The target was a GTP-binding protein from Undibacterium, possibly a single domain of it.

Target sequence: MTDNSTRIALVGCMGIGKTTAIRSVCGTAVTDCDVPNLDTAQHQKETTTVGVEFGEVDLGDGDKLQLYGCPGQERFNFVRSWVLSLSHGVFVMVDVNDRNALEQAASLLTEINDHHTHCVAAILSSRPTTSTQFSSFATKLEHRQGYVTPILQADVRNRQEILEALQVLASMLMFRNSIL

Starting binder sequence: MLEKYEKRAEEVLEKSKEKRKKGENVLVELKNKKGKEYIFILPPNLSDENLKKALMYIMSEIDKQ

Folding the sequences together gives this model.
């Protein structure tokens, strides 16, 4: 039985481009998403200032792509864990020129590989950078475990660039499923 | 169809062999047929056979871009 939805999480700090990426791919319908199937009462969600951004786009032939933007800060790890538990893949979005980016990316990849082995992860460099700085980041990333991890670059305001990055991640998902 | 990537995948496996034996991740740069470069981290815990299959699949998929 074929699942016709693909769910991709976008994880990163404020200003990294999560909202912009969702809008570029899915259009203008980007909203704070109520988190379904939580143990908490639904009305409590209306008082929470932290939410998950959501977008959806039909890919044709009954296939759908769903994007979930979620916070990268440690204090929101419960929300992030819930989103990741529902996701097939995840972009760990980084600014390679941020001095904390290497450590934060490595920590998130470790969290995914330790606790969300169902997810395929990729790094997405979403802020302006040079090819030298991008390559230096990729070489220095201290991730030692996991699955094949793409390290990609996209201007999230450019729909075609973000769609190309999504296609690479989707291909990794399809390959992983084919070898099991 | 994937067989045309086999020699390139074997070359990547051979170049990465020493780092993978040490338990290190391997950074690979691959170009598609249009010359666009992609970067992948290959973990040391995949068998040579599965890594070869993954590389051949990746090469095929980035050529579709």
């Amino acid at each position: 039985m074929t699942d016709n939805s693909t769910r991709i999480a976008l994880v990163g700090c404020m200003g990294i481009g999560k909202t912009t990426a969702i809008r570029s791919v899915c259009g203008t319908a980007v909203t704070d998403c109520d988190v379904p199937n939580l143990d908490t009462a639904q009305h409590q969600k209306e008082t929470t200032t932290v939410g998950v951004e959501f977008g959806e786009v039909d890919l044709g032939d009954g296939d759908k792509l769903q994007l979930y933007g979620c916070p990268g800060q440690e204090r929101f790890n419960f929300v992030r864990s819930w989103v990741l538990s529902l996701s097939h893949g995840v972009f760990v979005m980084v600014d390679v020129n941020d001095r904390n980016a290497l450590e934060q990316a490595a920590s998130l990849l470790t969290e995914i590989n330790d606790h969300h082995t169902h997810c395929v992860a990729a790094i997405l460099s979403s802020r302006p950078t040079t090819s030298t700085q991008f390559s230096s980041f990729a070489t220095k990333l201290e991730h030692r475990q996991g699955y094949v991890t793409p390290i990609l670059q996209a201007d999230v305001r450019n729909r075609q660039e973000i769609l190309e990055a999504l296609q690479v991640l989707a291909s990794m998902l399809m390959f992983r499923n084919s070898i099991l | 169809m994937l067989e045309k990537y086999e020699k390139r995948a074997e070359e990547v496996l051979e170049k990465s062999k020493e780092k993978r034996k040490k338990g290190e991740n391997v950074l690979v740069e691959l170009k598609n047929k249009k010359g666009k470069e992609y970067i992948f981290i290959l973990p040391p815990n995949l068998s040579d056979e599965n890594l070869k299959k993954a590389l051949m699949y990746i090469m095929s998929e980035i050529d579709k871009q």

All structures and effects described here were computed, and none has been confirmed by experiment.

The first variant combined P44L and A54G and was computed to be strongly unfavorable. Binder Pro44, in a loop, had no steady target contact, while Ala54, in the binder's second helix, rested against target Phe175. The variant had no reliable docked pose. Glycine removes a packing methyl group and tends to weaken helices, and losing proline can loosen a loop, so either change may have been responsible. The starting sequence remained the working design.

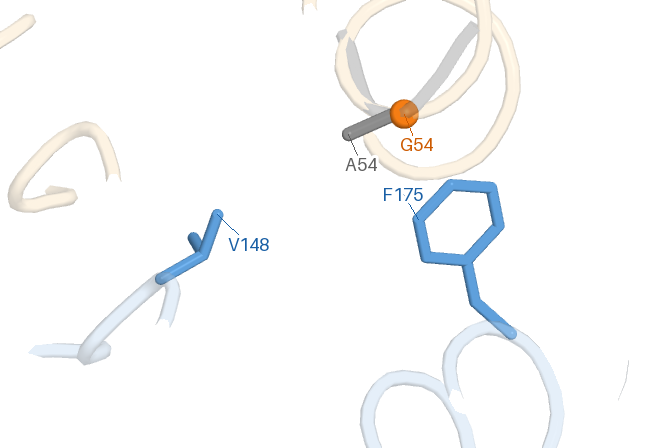
A54G near target Val148 and Phe175, with the variant overlaid on the earlier pose (old side chain gray, new orange, target residues blue). Only one of the repeated predictions is pictured each time, with dashes for its possible hydrogen bonds; some don't hold up in repeat predictions, and the text doesn't count them.

P43R alone was computed to be strongly unfavorable and was dropped. Binder Pro43, in the loop after the second strand, had lain against target Gly146, Tyr147 and Val148. With arginine, the binder could not be placed with confidence. A compact, rigid ring probably suited this target loop better than a long, charged side chain.

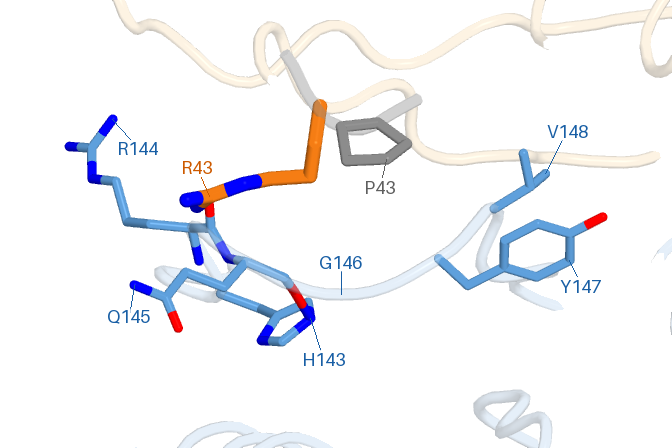
P43R beside target residues His143 to Val148, with the variant overlaid on the earlier pose.

Together, K36Y, I41N and A54Y were computed to be unfavorable. In the binder's second strand, Lys36 had formed a salt bridge with target Glu164, and Ile41 had packed on target Ile151 while hydrogen bonding backbone to backbone with Thr149. The variant docked differently: Tyr36 grazed target Glu46, Asn41 met target Thr31 and the Val52 backbone, and Tyr54 lay on target Trp82 instead of Phe175. No single change could be blamed, and none was kept.

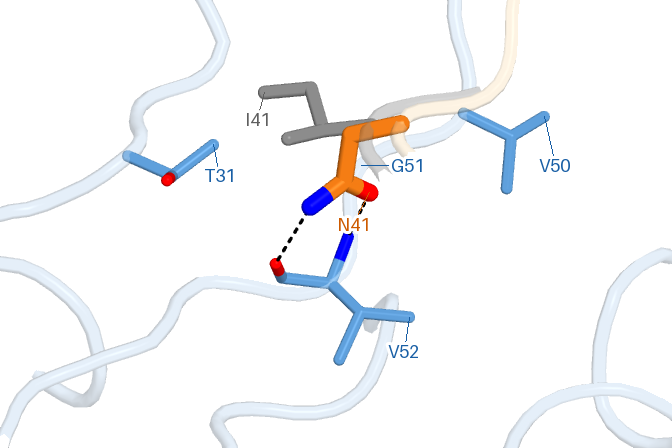
I41N near target Thr31, Val50, Gly51 and Val52, with the old binder overlaid on the new pose.

The single change A54L was computed to be strongly favorable. Where alanine had reached only target Phe175, leucine also reached Val148, and binder Tyr57 gained contact with target Met172. The larger aliphatic side chain probably filled space between the binder's helix and this hydrophobic patch. The variant became the working design.

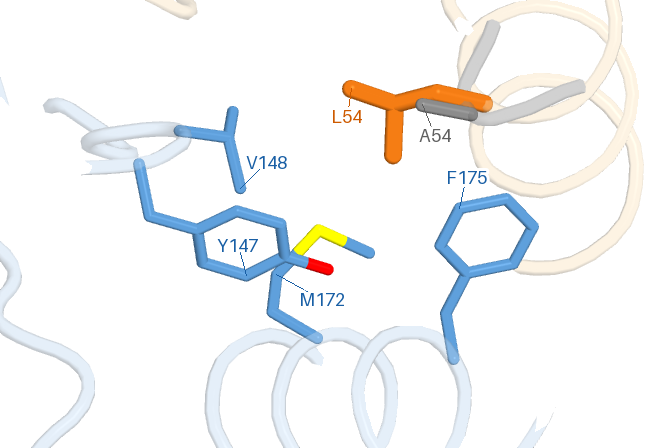
A54L among target Tyr147, Val148, Met172 and Phe175.

Adding I39Y and N50D was computed to be favorable, and both were carried forward. Binder Ile39, in the second strand, had packed on target Phe134, Ala138 and Ile151. Tyrosine kept the backbone hydrogen bonding to Ile151 and lay along the target helix at Phe134, Ser135 and Ala138, a partly polar surface that could suit a phenolic ring. Binder position 50, in the second helix, had no steady contact before or after. The contacts pointed toward Tyr39, but the two changes were not separated.

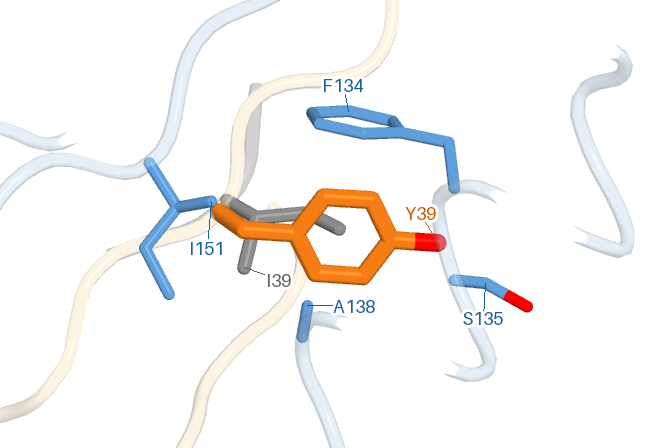
I39Y with target Phe134, Ser135, Ala138 and Ile151.

E37P was computed to be neutral and was not adopted. Neither glutamate nor proline at this position in the binder's second strand touched the target steadily. A new contact between binder Asp50 and target Leu180 brought no evident benefit.

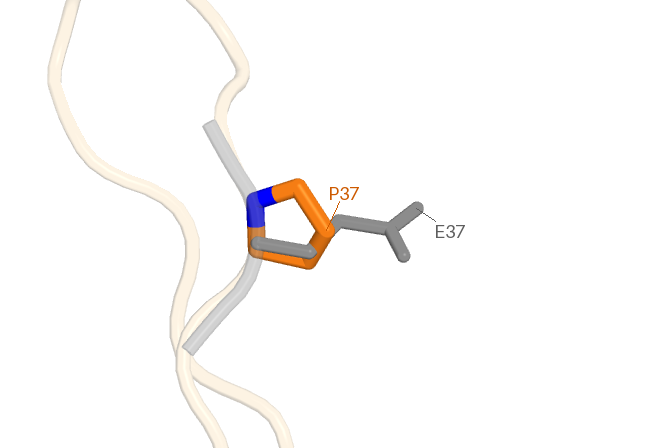
E37P, with no target residue close enough to be drawn.

For D48E, the computed effect was negligible, and Asp48 stayed. This position in the binder's second helix had no steady target contact with either residue, and the change preserved the negative charge.

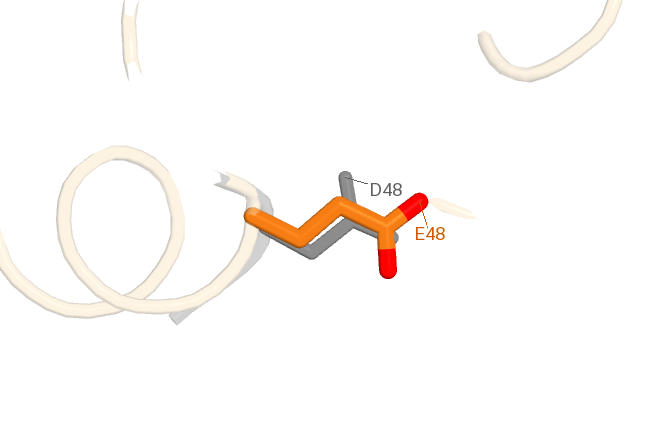
D48E, with no target residue near enough to show.

The pair Y38F and L54R was computed to be strongly unfavorable and was discarded. In the binder's second strand, Tyr38 had only brushed target Leu152 and Val168, whereas Phe38 packed on Val168. Arg54 retained leucine's contacts with target Val148 and Phe175, reached Tyr147 and hydrogen bonded to the Gly146 backbone. Elsewhere, binder Leu42 and Ile58 gained contact with Val148, but Leu27 lost target Thr139, and Tyr39 lost target Ser135 and Ala138. Placing a charge in the hydrophobic patch may have been costly and shifted the binder, although a role for Y38F could not be excluded.

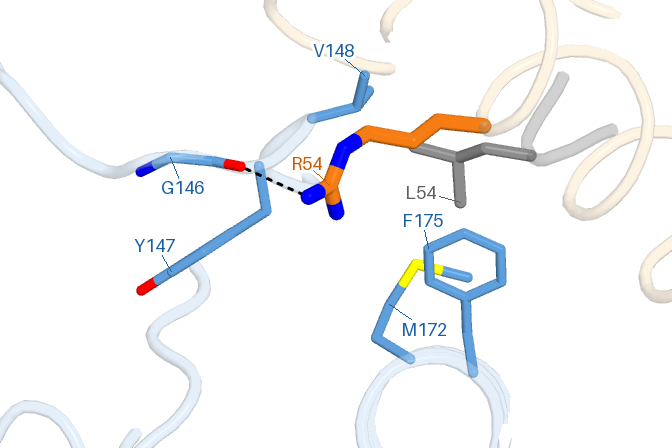
L54R among target Gly146, Tyr147, Val148, Met172 and Phe175.

S60A, in the binder's second helix, was computed to make little difference and was not retained. Neither residue contacted the target steadily. Hydrogen bonds appeared from binder Asn25 to the target Gln145 backbone and from binder Tyr39 to target Ser135, without a clear gain.

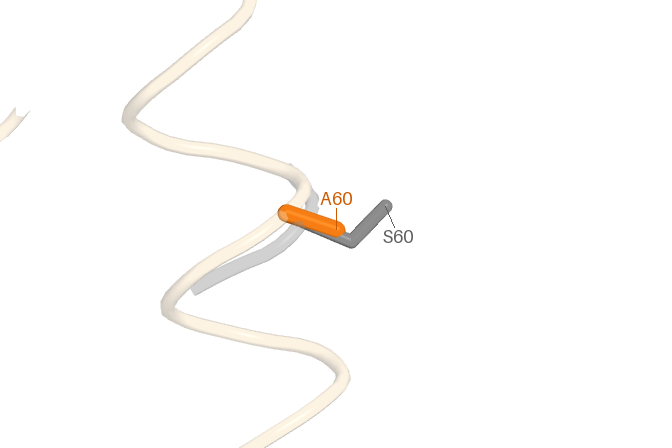
S60A, with no target residue within drawing range.

A variant carrying E6K, K53L and Q65H was computed to be neutral, leaving the working design as it was. Position 6, in the binder's first helix, had no steady contact with either charge. In the second helix, Leu53 packed on target Phe175 as Lys53 had, suggesting that lysine's hydrocarbon stem was sufficient. At the binder's C-terminus, His65 kept glutamine's contact with target Glu164 and added a hydrogen bond to Gln167. Binder Tyr39 gained a hydrogen bond to target Ser135 and Leu54 reached target Met172, while Tyr57 lost its bond to the target Ser171 backbone.

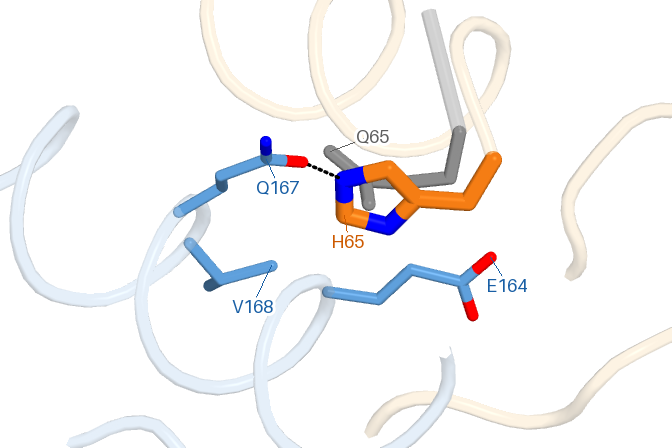
Q65H near target Glu164, Gln167 and Val168.

The combination of I58A, I62V and Q65H was computed to be favorable, and all three entered the working design. Both changes in the binder's second helix reduced bulk: Ala58 only grazed target Met172, on which isoleucine had packed, and Val62 lost isoleucine's slight contact with target Val168. His65 packed on target Gln167 as well as Glu164. Binder Lys36 exchanged its salt bridge with Glu164 for packing and a backbone hydrogen bond at target Gln153. Binder Glu37 gained a hydrogen bond to target Ser131, and Tyr57 lost its contacts with target Ser171. The smaller side chains may have let the binder settle differently, but no individual contribution was isolated.

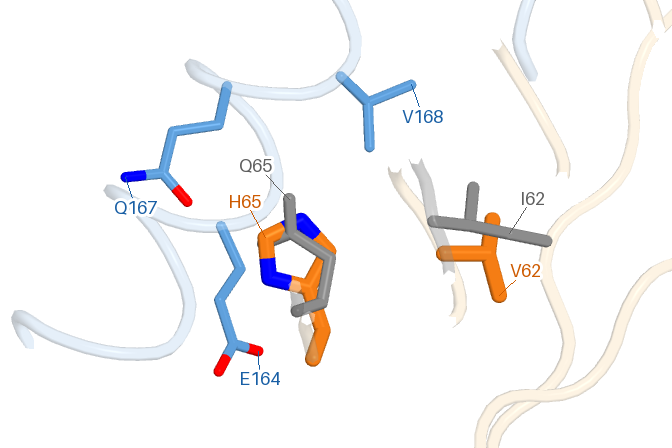
Q65H and I62V near target Glu164, Gln167 and Val168.

Tested on this new background, E37P was again computed to be neutral and was left out. Binder Glu37 now hydrogen bonded to target Ser131 and packed on Phe134, whereas proline kept only the packing. The hydrogen bond therefore appeared dispensable.

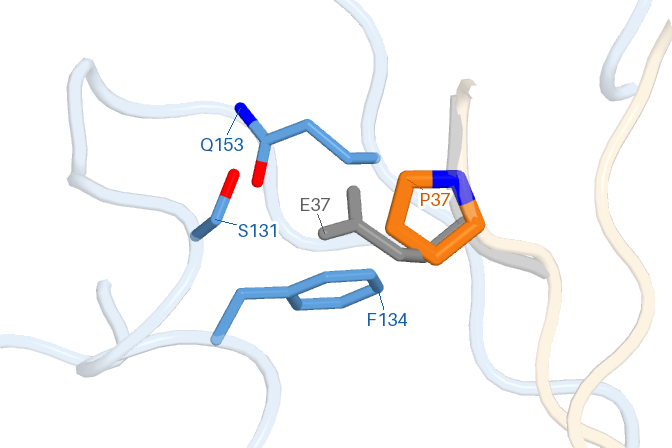
E37P beside target Ser131, Phe134 and Gln153.

The charge reversal K21E had no appreciable computed effect, and Lys21 was kept. This position in the binder's first helix lacked steady target contacts in both forms.

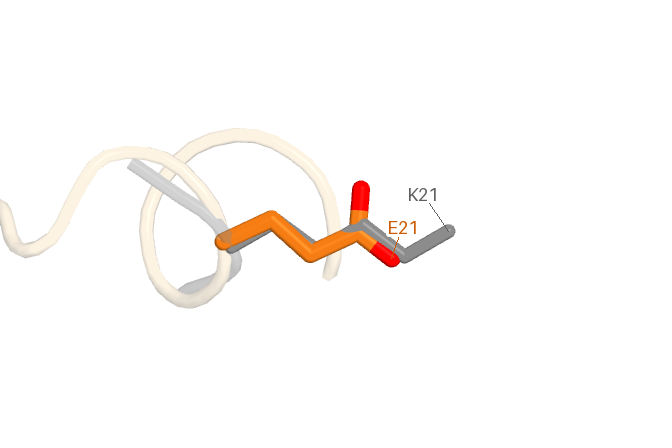
K21E, with no target residue close enough to appear.

Combining E37Y with F40N was computed to be strongly unfavorable, and neither was adopted. Binder Phe40, in the second strand, had covered target Val148, Pro150 and Val168. The variant took a different pose, in which Asn40 had no steady contact and Tyr37 lay on target Ile179, having left Ser131 and Phe134. Because position 37 had tolerated proline, loss of the aromatic ring at position 40 seemed the likelier cause, although tyrosine at 37 was not tested alone.

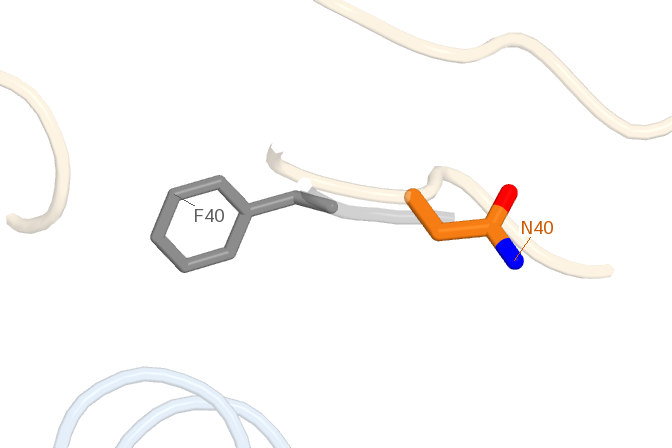
F40N, with the old binder overlaid on the new pose and no target residue close enough to be drawn.

On its own, L27D was computed to be strongly unfavorable and was rejected. Leu27, in the binder's first strand, had packed on target Ala138 and Thr139, and no dependable pose was found with aspartate. A short, charged side chain probably could not replace that nonpolar contact, and it may also have destabilized the strand.

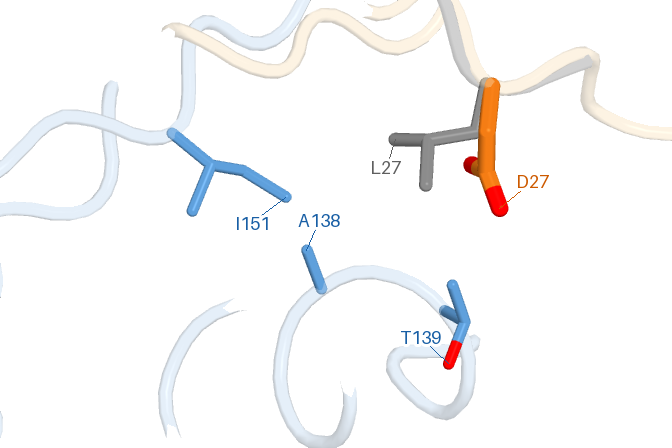
L27D near target Ala138, Thr139 and Ile151, with the variant overlaid on the earlier pose.

The best design overall carried I39Y, N50D, A54L, I58A, I62V and Q65H. It had a confidently predicted interface and was computed to be much more favorable than the start.

Final binder sequence: MLEKYEKRAEEVLEKSKEKRKKGENVLVELKNKKGKEYYFILPPNLSDEDLKKLLMYAMSEVDKH

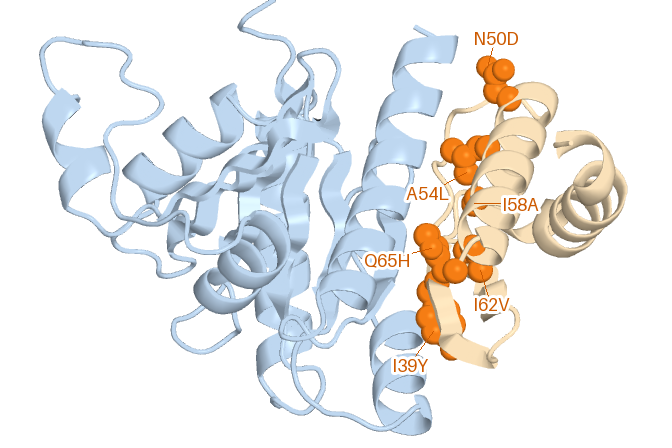
The final complex, with the target pale blue, the binder pale orange and side chains that differ from the start shown as orange spheres.

The predictions favored a binder whose second strand paired with the target's strand, through the backbones of binder Tyr39 and Ile41 and target Ile151 and Thr149, with largely nonpolar packing on either side. On one side, binder Leu27 and Tyr39 covered the target helix from Phe134 to Thr139. On the other, the ring of binder Phe40 lay on target Val148, Pro150 and Val168, while Leu54 met target Tyr147, Val148, Met172 and Phe175, with Lys53 and Tyr57 also on Phe175. Leucine in place of alanine at 54 was the only isolated gain, and binder Pro43 suited the adjoining target loop. Smaller residues at binder positions 58 and 62 with histidine at 65 were favored as a group.

The predictions argued most directly against aspartate at binder position 27 and arginine at 43. Asparagine at 40 or 41 and glycine, tyrosine or arginine at 54 also fared poorly, though only alongside other changes. Changes at binder positions 21, 48 and 60, away from the target, made little difference, and extra hydrogen bonds did not reliably help.